Designing a nanobody against a carboxyltransferase domain-containing protein

The target is a carboxyltransferase domain-containing protein from Gammaproteobacteria.

Target sequence: MHINVKDAGEQAVILYLDDVPTEQSIGQLKVLVEIIQEALDDDLIDTIPSYQSVLVQFNPLTTDHQRVSHRIQSALAQRRYNPPVHTRSQIVRLPVYYDVSVGPDLERIARHHQCEIEQVIERHCMNIYHIYAIGFAPGFAYLGHVDDAIAMPRLEHPRAQVPAGSVAIADHQTAVYPKASPGGWNLIGRCPSPLFQPQQAHSLPFSVGDRIQFMPISQQEFLDLGGSLDDV

Starting nanobody, numbered sequentially rather than by an antibody scheme: QVQLQESGGGLVQPGGSLRLSCAASGFTLKDYLTSWVRQAPGEGREWVSSIFSKSGSTYYADSVKGRFTIARDNVKNTLYLLMDSLKSDDTAVYYCARYSFSRNGRSSWGQGTQVTVSS

All structures and effects here are computational: a prediction, not an experiment, decides each result.

Could Phe52Asp weaken the starting design's interaction with the target?

Result: Yes, it is predicted to weaken it greatly. Binder Phe52, in CDR2, rests against a hydrophobic patch formed by target Val92, Leu94, Leu195 and Pro205. With aspartate, the binder cannot be placed reliably, probably because a small, charged group is a poor substitute for a ring on this surface. The starting design remains the reference.

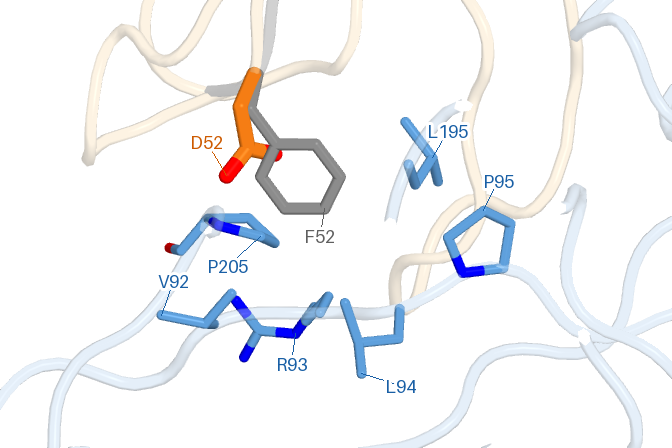
Phe52Asp overlaid on the reference pose near target Val92, Leu94, Leu195 and Pro205, with the old side chain gray, the new one orange and target residues blue. In every panel, a dashed line is a polar contact in that particular model; the text goes by what most predictions agree on, which may be fewer bonds.

Does Ser107Asn strengthen how the binder holds onto the target?

Result: No, predicted binding gets weaker. Binder Ser107, in CDR3, lies against target Glu221 and hydrogen bonds to it through its own backbone. The larger asparagine may fit this close approach poorly, but the modelled complex is too uncertain to show how. Serine stays.

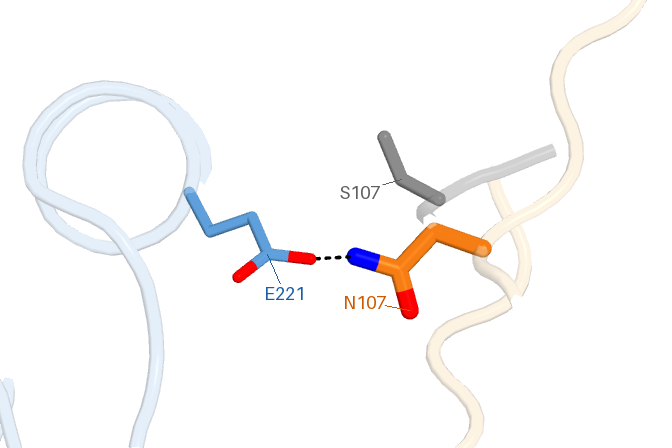
Ser107Asn beside target Glu221.

Up, down, or flat: binding after Ser57Asp + Arg106Tyr?

Result: Far down, in the prediction. In the reference, CDR2 Ser57 hydrogen bonds to the backbone of target Leu204, while CDR3 Arg106 only grazes target Glu221. The new design has no dependable placement. Both mutations make the binder more negative, which may be unwelcome at a site containing target Glu221 and Asp224, but their effects cannot be separated. Neither is kept.

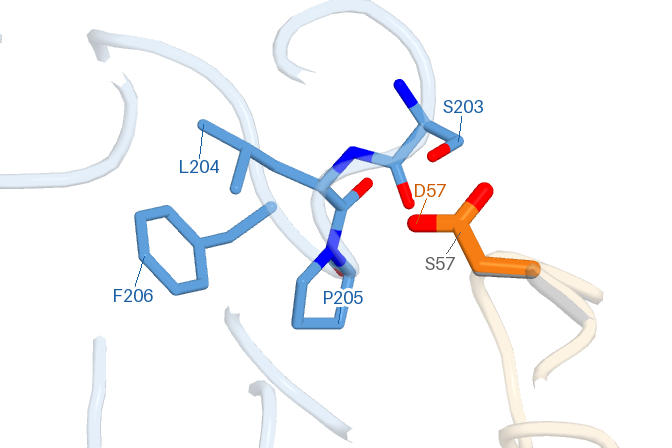
Ser57Asp overlaid on the reference pose near target Ser203, Leu204, Pro205 and Phe206.

Could Phe101Tyr weaken the interaction with the target?

Result: Unlikely; it is predicted to strengthen it. At this CDR3 position, both rings lie against target Arg93 and Met215. A hydroxyl may suit the partly polar surroundings of the arginine, though the unchanged contacts do not explain the gain. The design with Tyr101 becomes the reference.

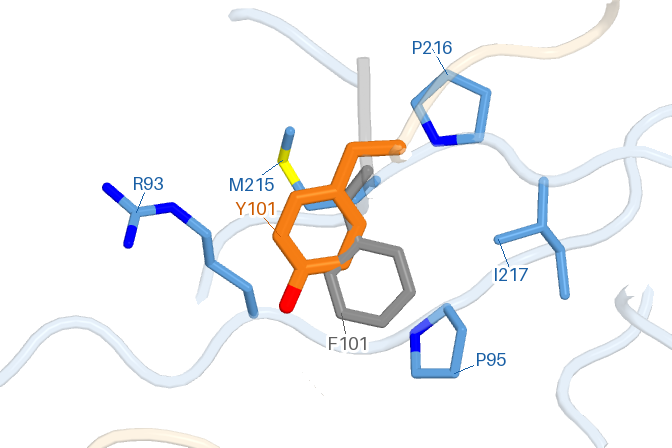
Phe101Tyr among target Arg93, Pro95, Met215, Pro216 and Ile217.

Does Phe52Trp + Gly105Thr strengthen the binder's hold on the target?

Result: No, computed binding gets much weaker. Binder Phe52 covers target Leu94, Leu195 and Pro205, and CDR3 Gly105 just brushes target Ser218 and Glu221. No trustworthy arrangement emerges after the change. Tryptophan may be too large for the patch, or threonine may restrict a loop shape that glycine allows. Both mutations are dropped.

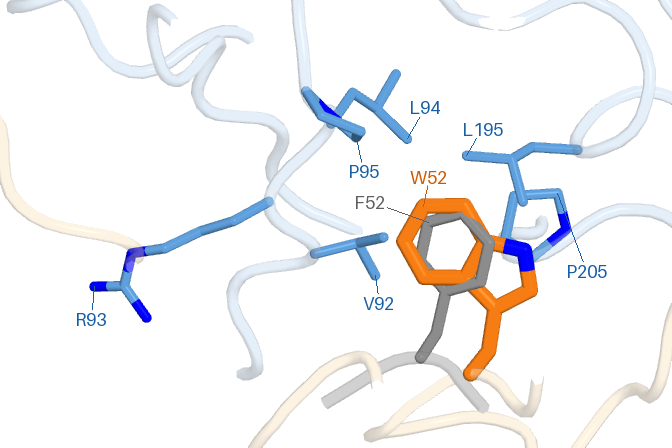
Phe52Trp near target Val92, Leu94, Leu195 and Pro205.

Up, down, or flat: binding after Tyr101Trp?

Result: Sharply down, as modelled. Binder Tyr101 sits against target Arg93 and Met215, whereas the tryptophan design finds no convincing position on the target. Since phenylalanine and tyrosine both fit here, the size or shape of the double ring is the likely difficulty. The reference keeps Tyr101.

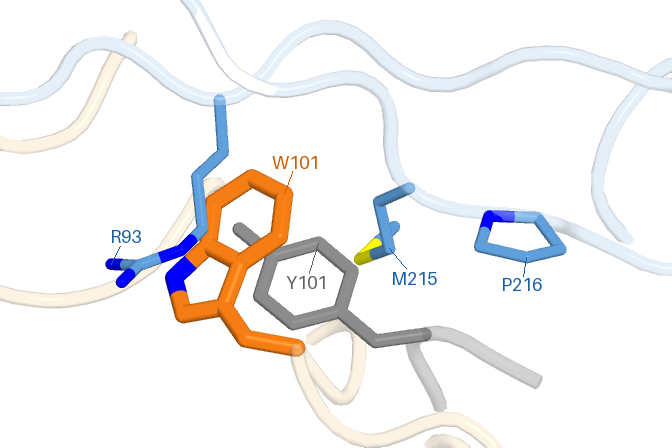
Tyr101Trp beside target Arg93, Met215 and Pro216.

Could Phe52Tyr weaken the interaction with the target?

Result: Unlikely; predicted binding is much stronger. Binder Tyr52 preserves the ring's contacts with target Leu94, Leu195 and Pro205 and adds a hydrogen bond to the Leu195 backbone. Elsewhere, binder framework Trp47 now meets target Leu195, and CDR3 Arg103 hydrogen bonds to the backbone of target Tyr98. Even a hydrophobic patch has polar backbone groups, and tyrosine appears to satisfy one while still covering the nonpolar side chains. Tyr52 joins Tyr101 in the new reference.

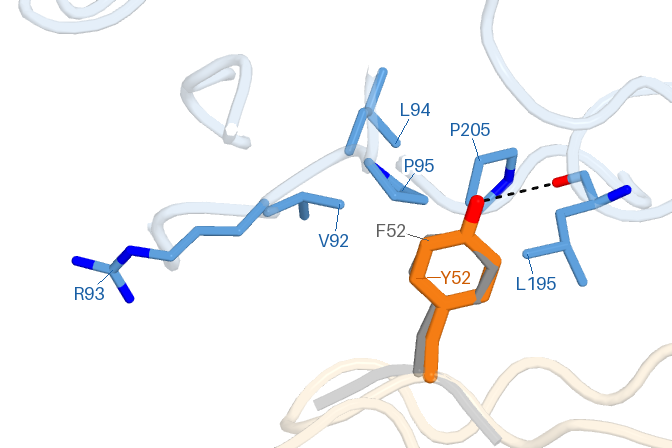
Phe52Tyr with target Leu94, Pro95, Leu195 and Pro205.

Does Tyr52Phe + Ser107Asp strengthen how the binder holds onto the target?

Result: No, binding is expected to get far weaker. Phenylalanine lacks the hydroxyl with which binder Tyr52 reaches the backbone of target Leu195. Aspartate replaces a serine that hydrogen bonds to target Glu221, so it would bring two negative charges together. Either change could contribute, and the new complex is too uncertain to inspect. The reference stands.

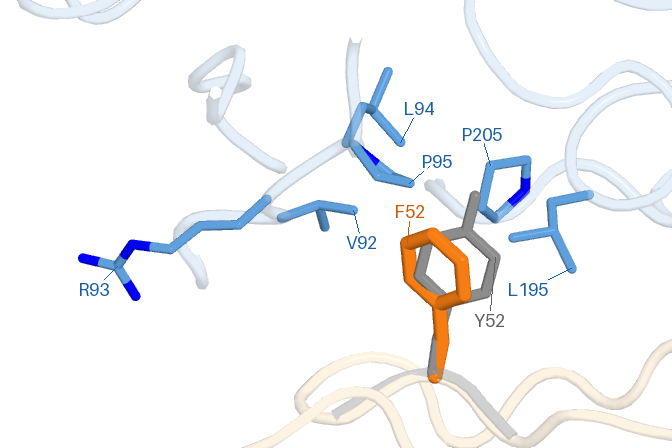
Tyr52Phe overlaid on the reference pose near target Leu94, Leu195 and Pro205.

Up, down, or flat: binding after Tyr52Ile?

Result: Down by a large predicted margin. Isoleucine is hydrophobic, but it offers neither a flat ring for target Leu94, Leu195 and Pro205 nor a hydroxyl for the Leu195 backbone, and the binder loses its well-defined placement. This suggests that binder position 52 needs a particular shape as well as nonpolar character. Tyrosine is retained.

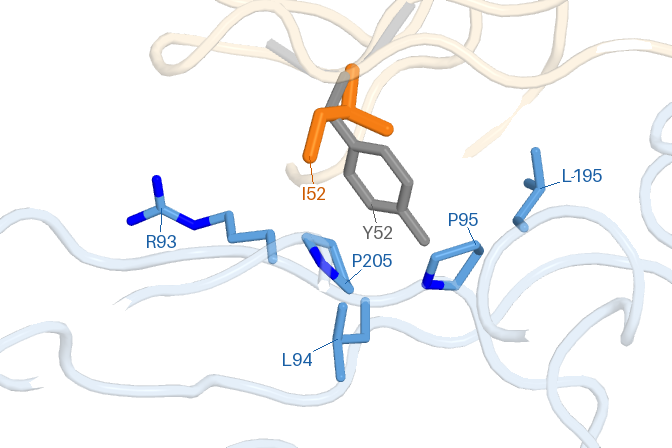
Tyr52Ile overlaid on the reference pose near target Leu94, Pro95, Leu195 and Pro205.

Could Tyr99Trp + Tyr101Gly weaken the interaction with the target?

Result: Unlikely; the pair is computed to strengthen it. In CDR3, Tyr99 lies against Glu221 and Leu225 of a target helix, and Trp99 extends that contact to Asp224. Binder Gly101 gives up the ring's packing against target Arg93 and Met215 and only skims Met215 and Pro216. Binder Arg103 also loses its packing with target Pro216. Broader coverage of the helix may outweigh these losses, or glycine may give the loop room to settle, so the credit belongs to the pair. Both mutations enter the reference.

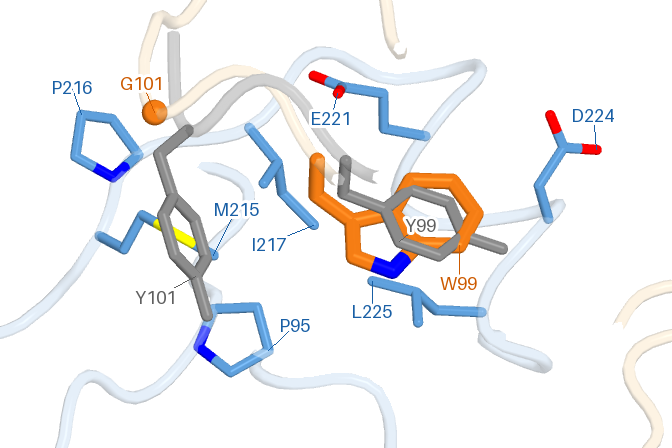
Tyr99Trp + Tyr101Gly near target Met215, Pro216, Glu221, Asp224 and Leu225.

Does Gly105Leu strengthen the binder's hold on the target?

Result: No, modelled binding gets weaker. Binder Gly105 lightly touches target Ser218 and Glu221, and leucine manages only a glancing contact with Glu221. Although binder Ser107 gains a backbone hydrogen bond to that glutamate, binder Ser100 loses its backbone and side-chain bonds to it, and binder Ser102 loses its backbone pairing with target Pro216. Glycine probably permits a CDR3 shape that lines these neighbours up, and it stays.

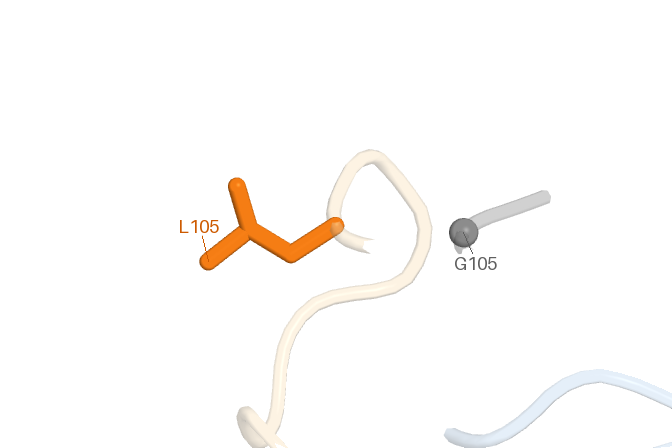
Gly105Leu, with no target residue near enough to be drawn.

Up, down, or flat: binding after Leu33Trp + Gly101Phe?

Result: Steeply down, according to the prediction. CDR1 Leu33 sits against target Pro95 and Leu225. In the new design the binder shifts: Trp33 meets target Leu195 instead, and Phe101 lies on target Pro95, Met215, Ile217 and Leu225. Binder Trp47, Tyr59 and Tyr60 pick up new contacts, but Trp47 leaves target Leu195, and Tyr52 loses both its packing with target Leu94 and its hydrogen bond to Leu195. The added bulk seems to displace the binder, though neither mutation can be blamed alone. Both are discarded.

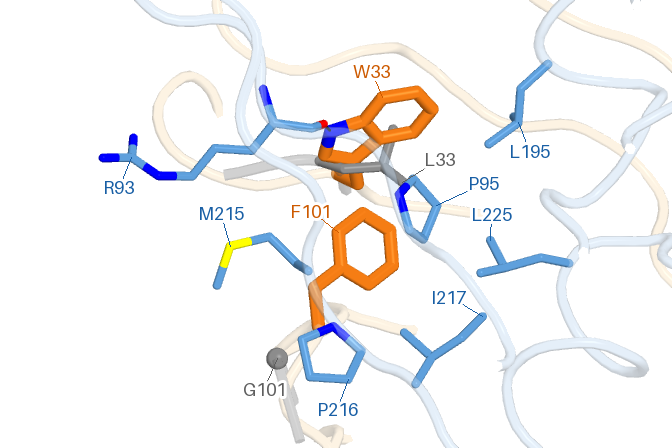
Leu33Trp + Gly101Phe among target Pro95, Leu195, Met215, Ile217 and Leu225.

Could Tyr52Phe + Ser102Gly weaken the interaction with the target?

Result: Unlikely; it is expected to stay similar. Binder Phe52 loses the hydrogen bond to target Leu195 but spreads its packing to Val92 and Pro95. In CDR3, Gly102 keeps the backbone pairing with target Pro216 and loses that with Ser218. The backbones of binder Arg106 and Ser107 take over from Ser100 in bonding to target Glu221, and binder Arg103 settles against target Pro216. These exchanges may cancel out, suggesting that the value of the Tyr52 hydroxyl depends on the rest of the binder. The reference is unchanged.

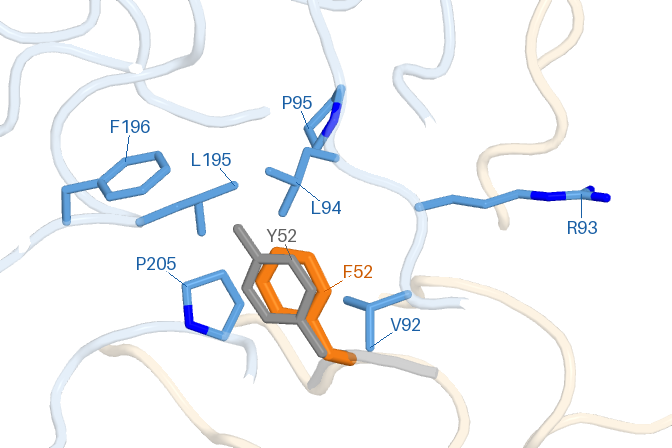
Tyr52Phe with target Val92, Leu94, Pro95, Leu195 and Pro205.

Does Ser53Tyr + Ser55Leu strengthen how the binder holds onto the target?

Result: No, predicted binding gets much weaker. In CDR2, Ser53 hardly reaches target Ile91 and Arg93, and tyrosine makes fuller contact with Arg93. However, binder Ser55 hydrogen bonds to the backbone of target Pro205, whereas leucine finds no lasting partner. Binder Ser102 also loses its backbone pairing with target Ser218. The lost bonds plausibly cost more than the new packing returns, though neither mutation is tested alone. Both serines remain.

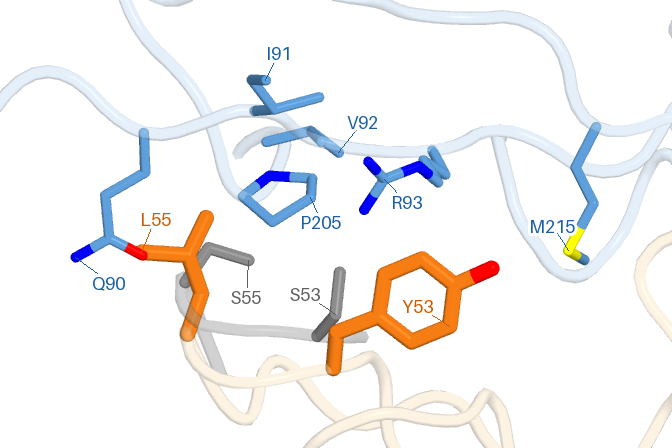
Ser53Tyr + Ser55Leu near target Gln90, Ile91, Arg93 and Pro205.

Up, down, or flat: binding after Asp31Asn?

Result: Roughly flat, as computed. CDR1 Asp31 has only a marginal contact with target Arg93, and asparagine has no consistent contact at all. The charge at this peripheral position appears to matter little. The reference keeps Asp31.

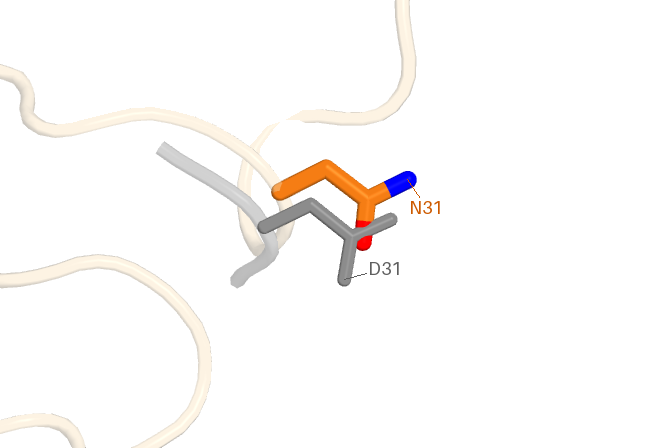
Asp31Asn, with no target residue close enough to appear.

Could Gly101Trp weaken the interaction with the target?

Result: Yes, a large weakening is predicted. Tryptophan restores packing against target Arg93 and Met215, and binder Lys54 gains a salt bridge with target Asp210. Yet binder Trp47 comes away from target Leu195, Tyr52 loses its hydrogen bond to that residue, and binder Ser57 no longer rests on target Pro205. The double ring probably makes its local contacts at the expense of the fit elsewhere. Glycine is kept.

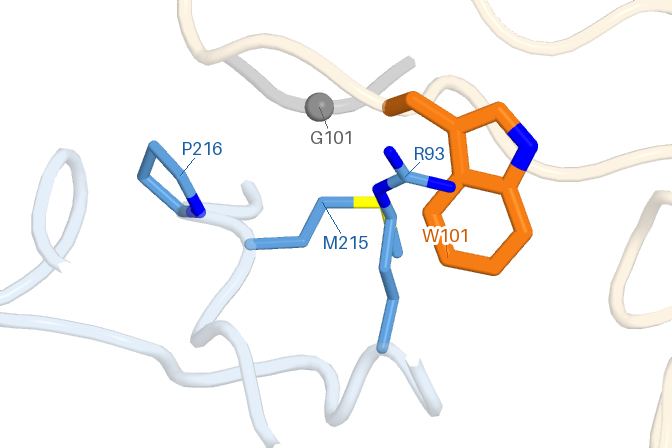
Gly101Trp beside target Arg93, Met215 and Pro216.

The best design overall carries Phe52Tyr + Tyr99Trp + Phe101Gly relative to the start. Its interface is modelled with confidence, and its predicted binding is far stronger than that of the starting nanobody.

Final sequence: QVQLQESGGGLVQPGGSLRLSCAASGFTLKDYLTSWVRQAPGEGREWVSSIYSKSGSTYYADSVKGRFTIARDNVKNTLYLLMDSLKSDDTAVYYCARWSGSRNGRSSWGQGTQVTVSS

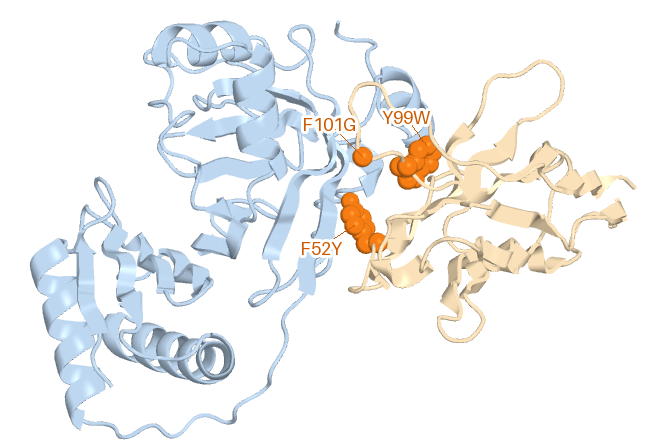
The whole final complex, with the target pale blue, the binder pale orange and Phe52Tyr + Tyr99Trp + Phe101Gly as orange spheres.

Against this target, the predictions favor a single aromatic ring at binder position 52, covering target Leu94, Leu195 and Pro205, and preferably a tyrosine that can also bond to the Leu195 backbone. Around it, the best design retains binder Trp47 and Tyr59 against target Leu195, and the small, polar Ser55 and Ser57 beside target Pro205. At the target helix bearing Glu221, Asp224 and Leu225, the predictions favor binder Trp99 paired with Gly101. Binder Leu33, Trp109 and the Arg45 salt bridge to target Asp224 also engage this helix, though their separate contributions are untested. A flexible Gly105 and a small Ser107 appear to suit CDR3, where Ser100 bonds to target Glu221 and Ser102 pairs with the backbone of target Pro216 and Ser218.

The predictions argue against aspartate or isoleucine at binder position 52, tryptophan at 101, leucine at 105 and asparagine at 107. Tryptophan at 33 or 52, aspartate at 57 or 107, and bulky residues at 53 and 55 are also suspect, although they appear only in paired mutations. Added bulk tends to fare poorly when its new contacts displace existing packing and hydrogen bonds to the target's backbone.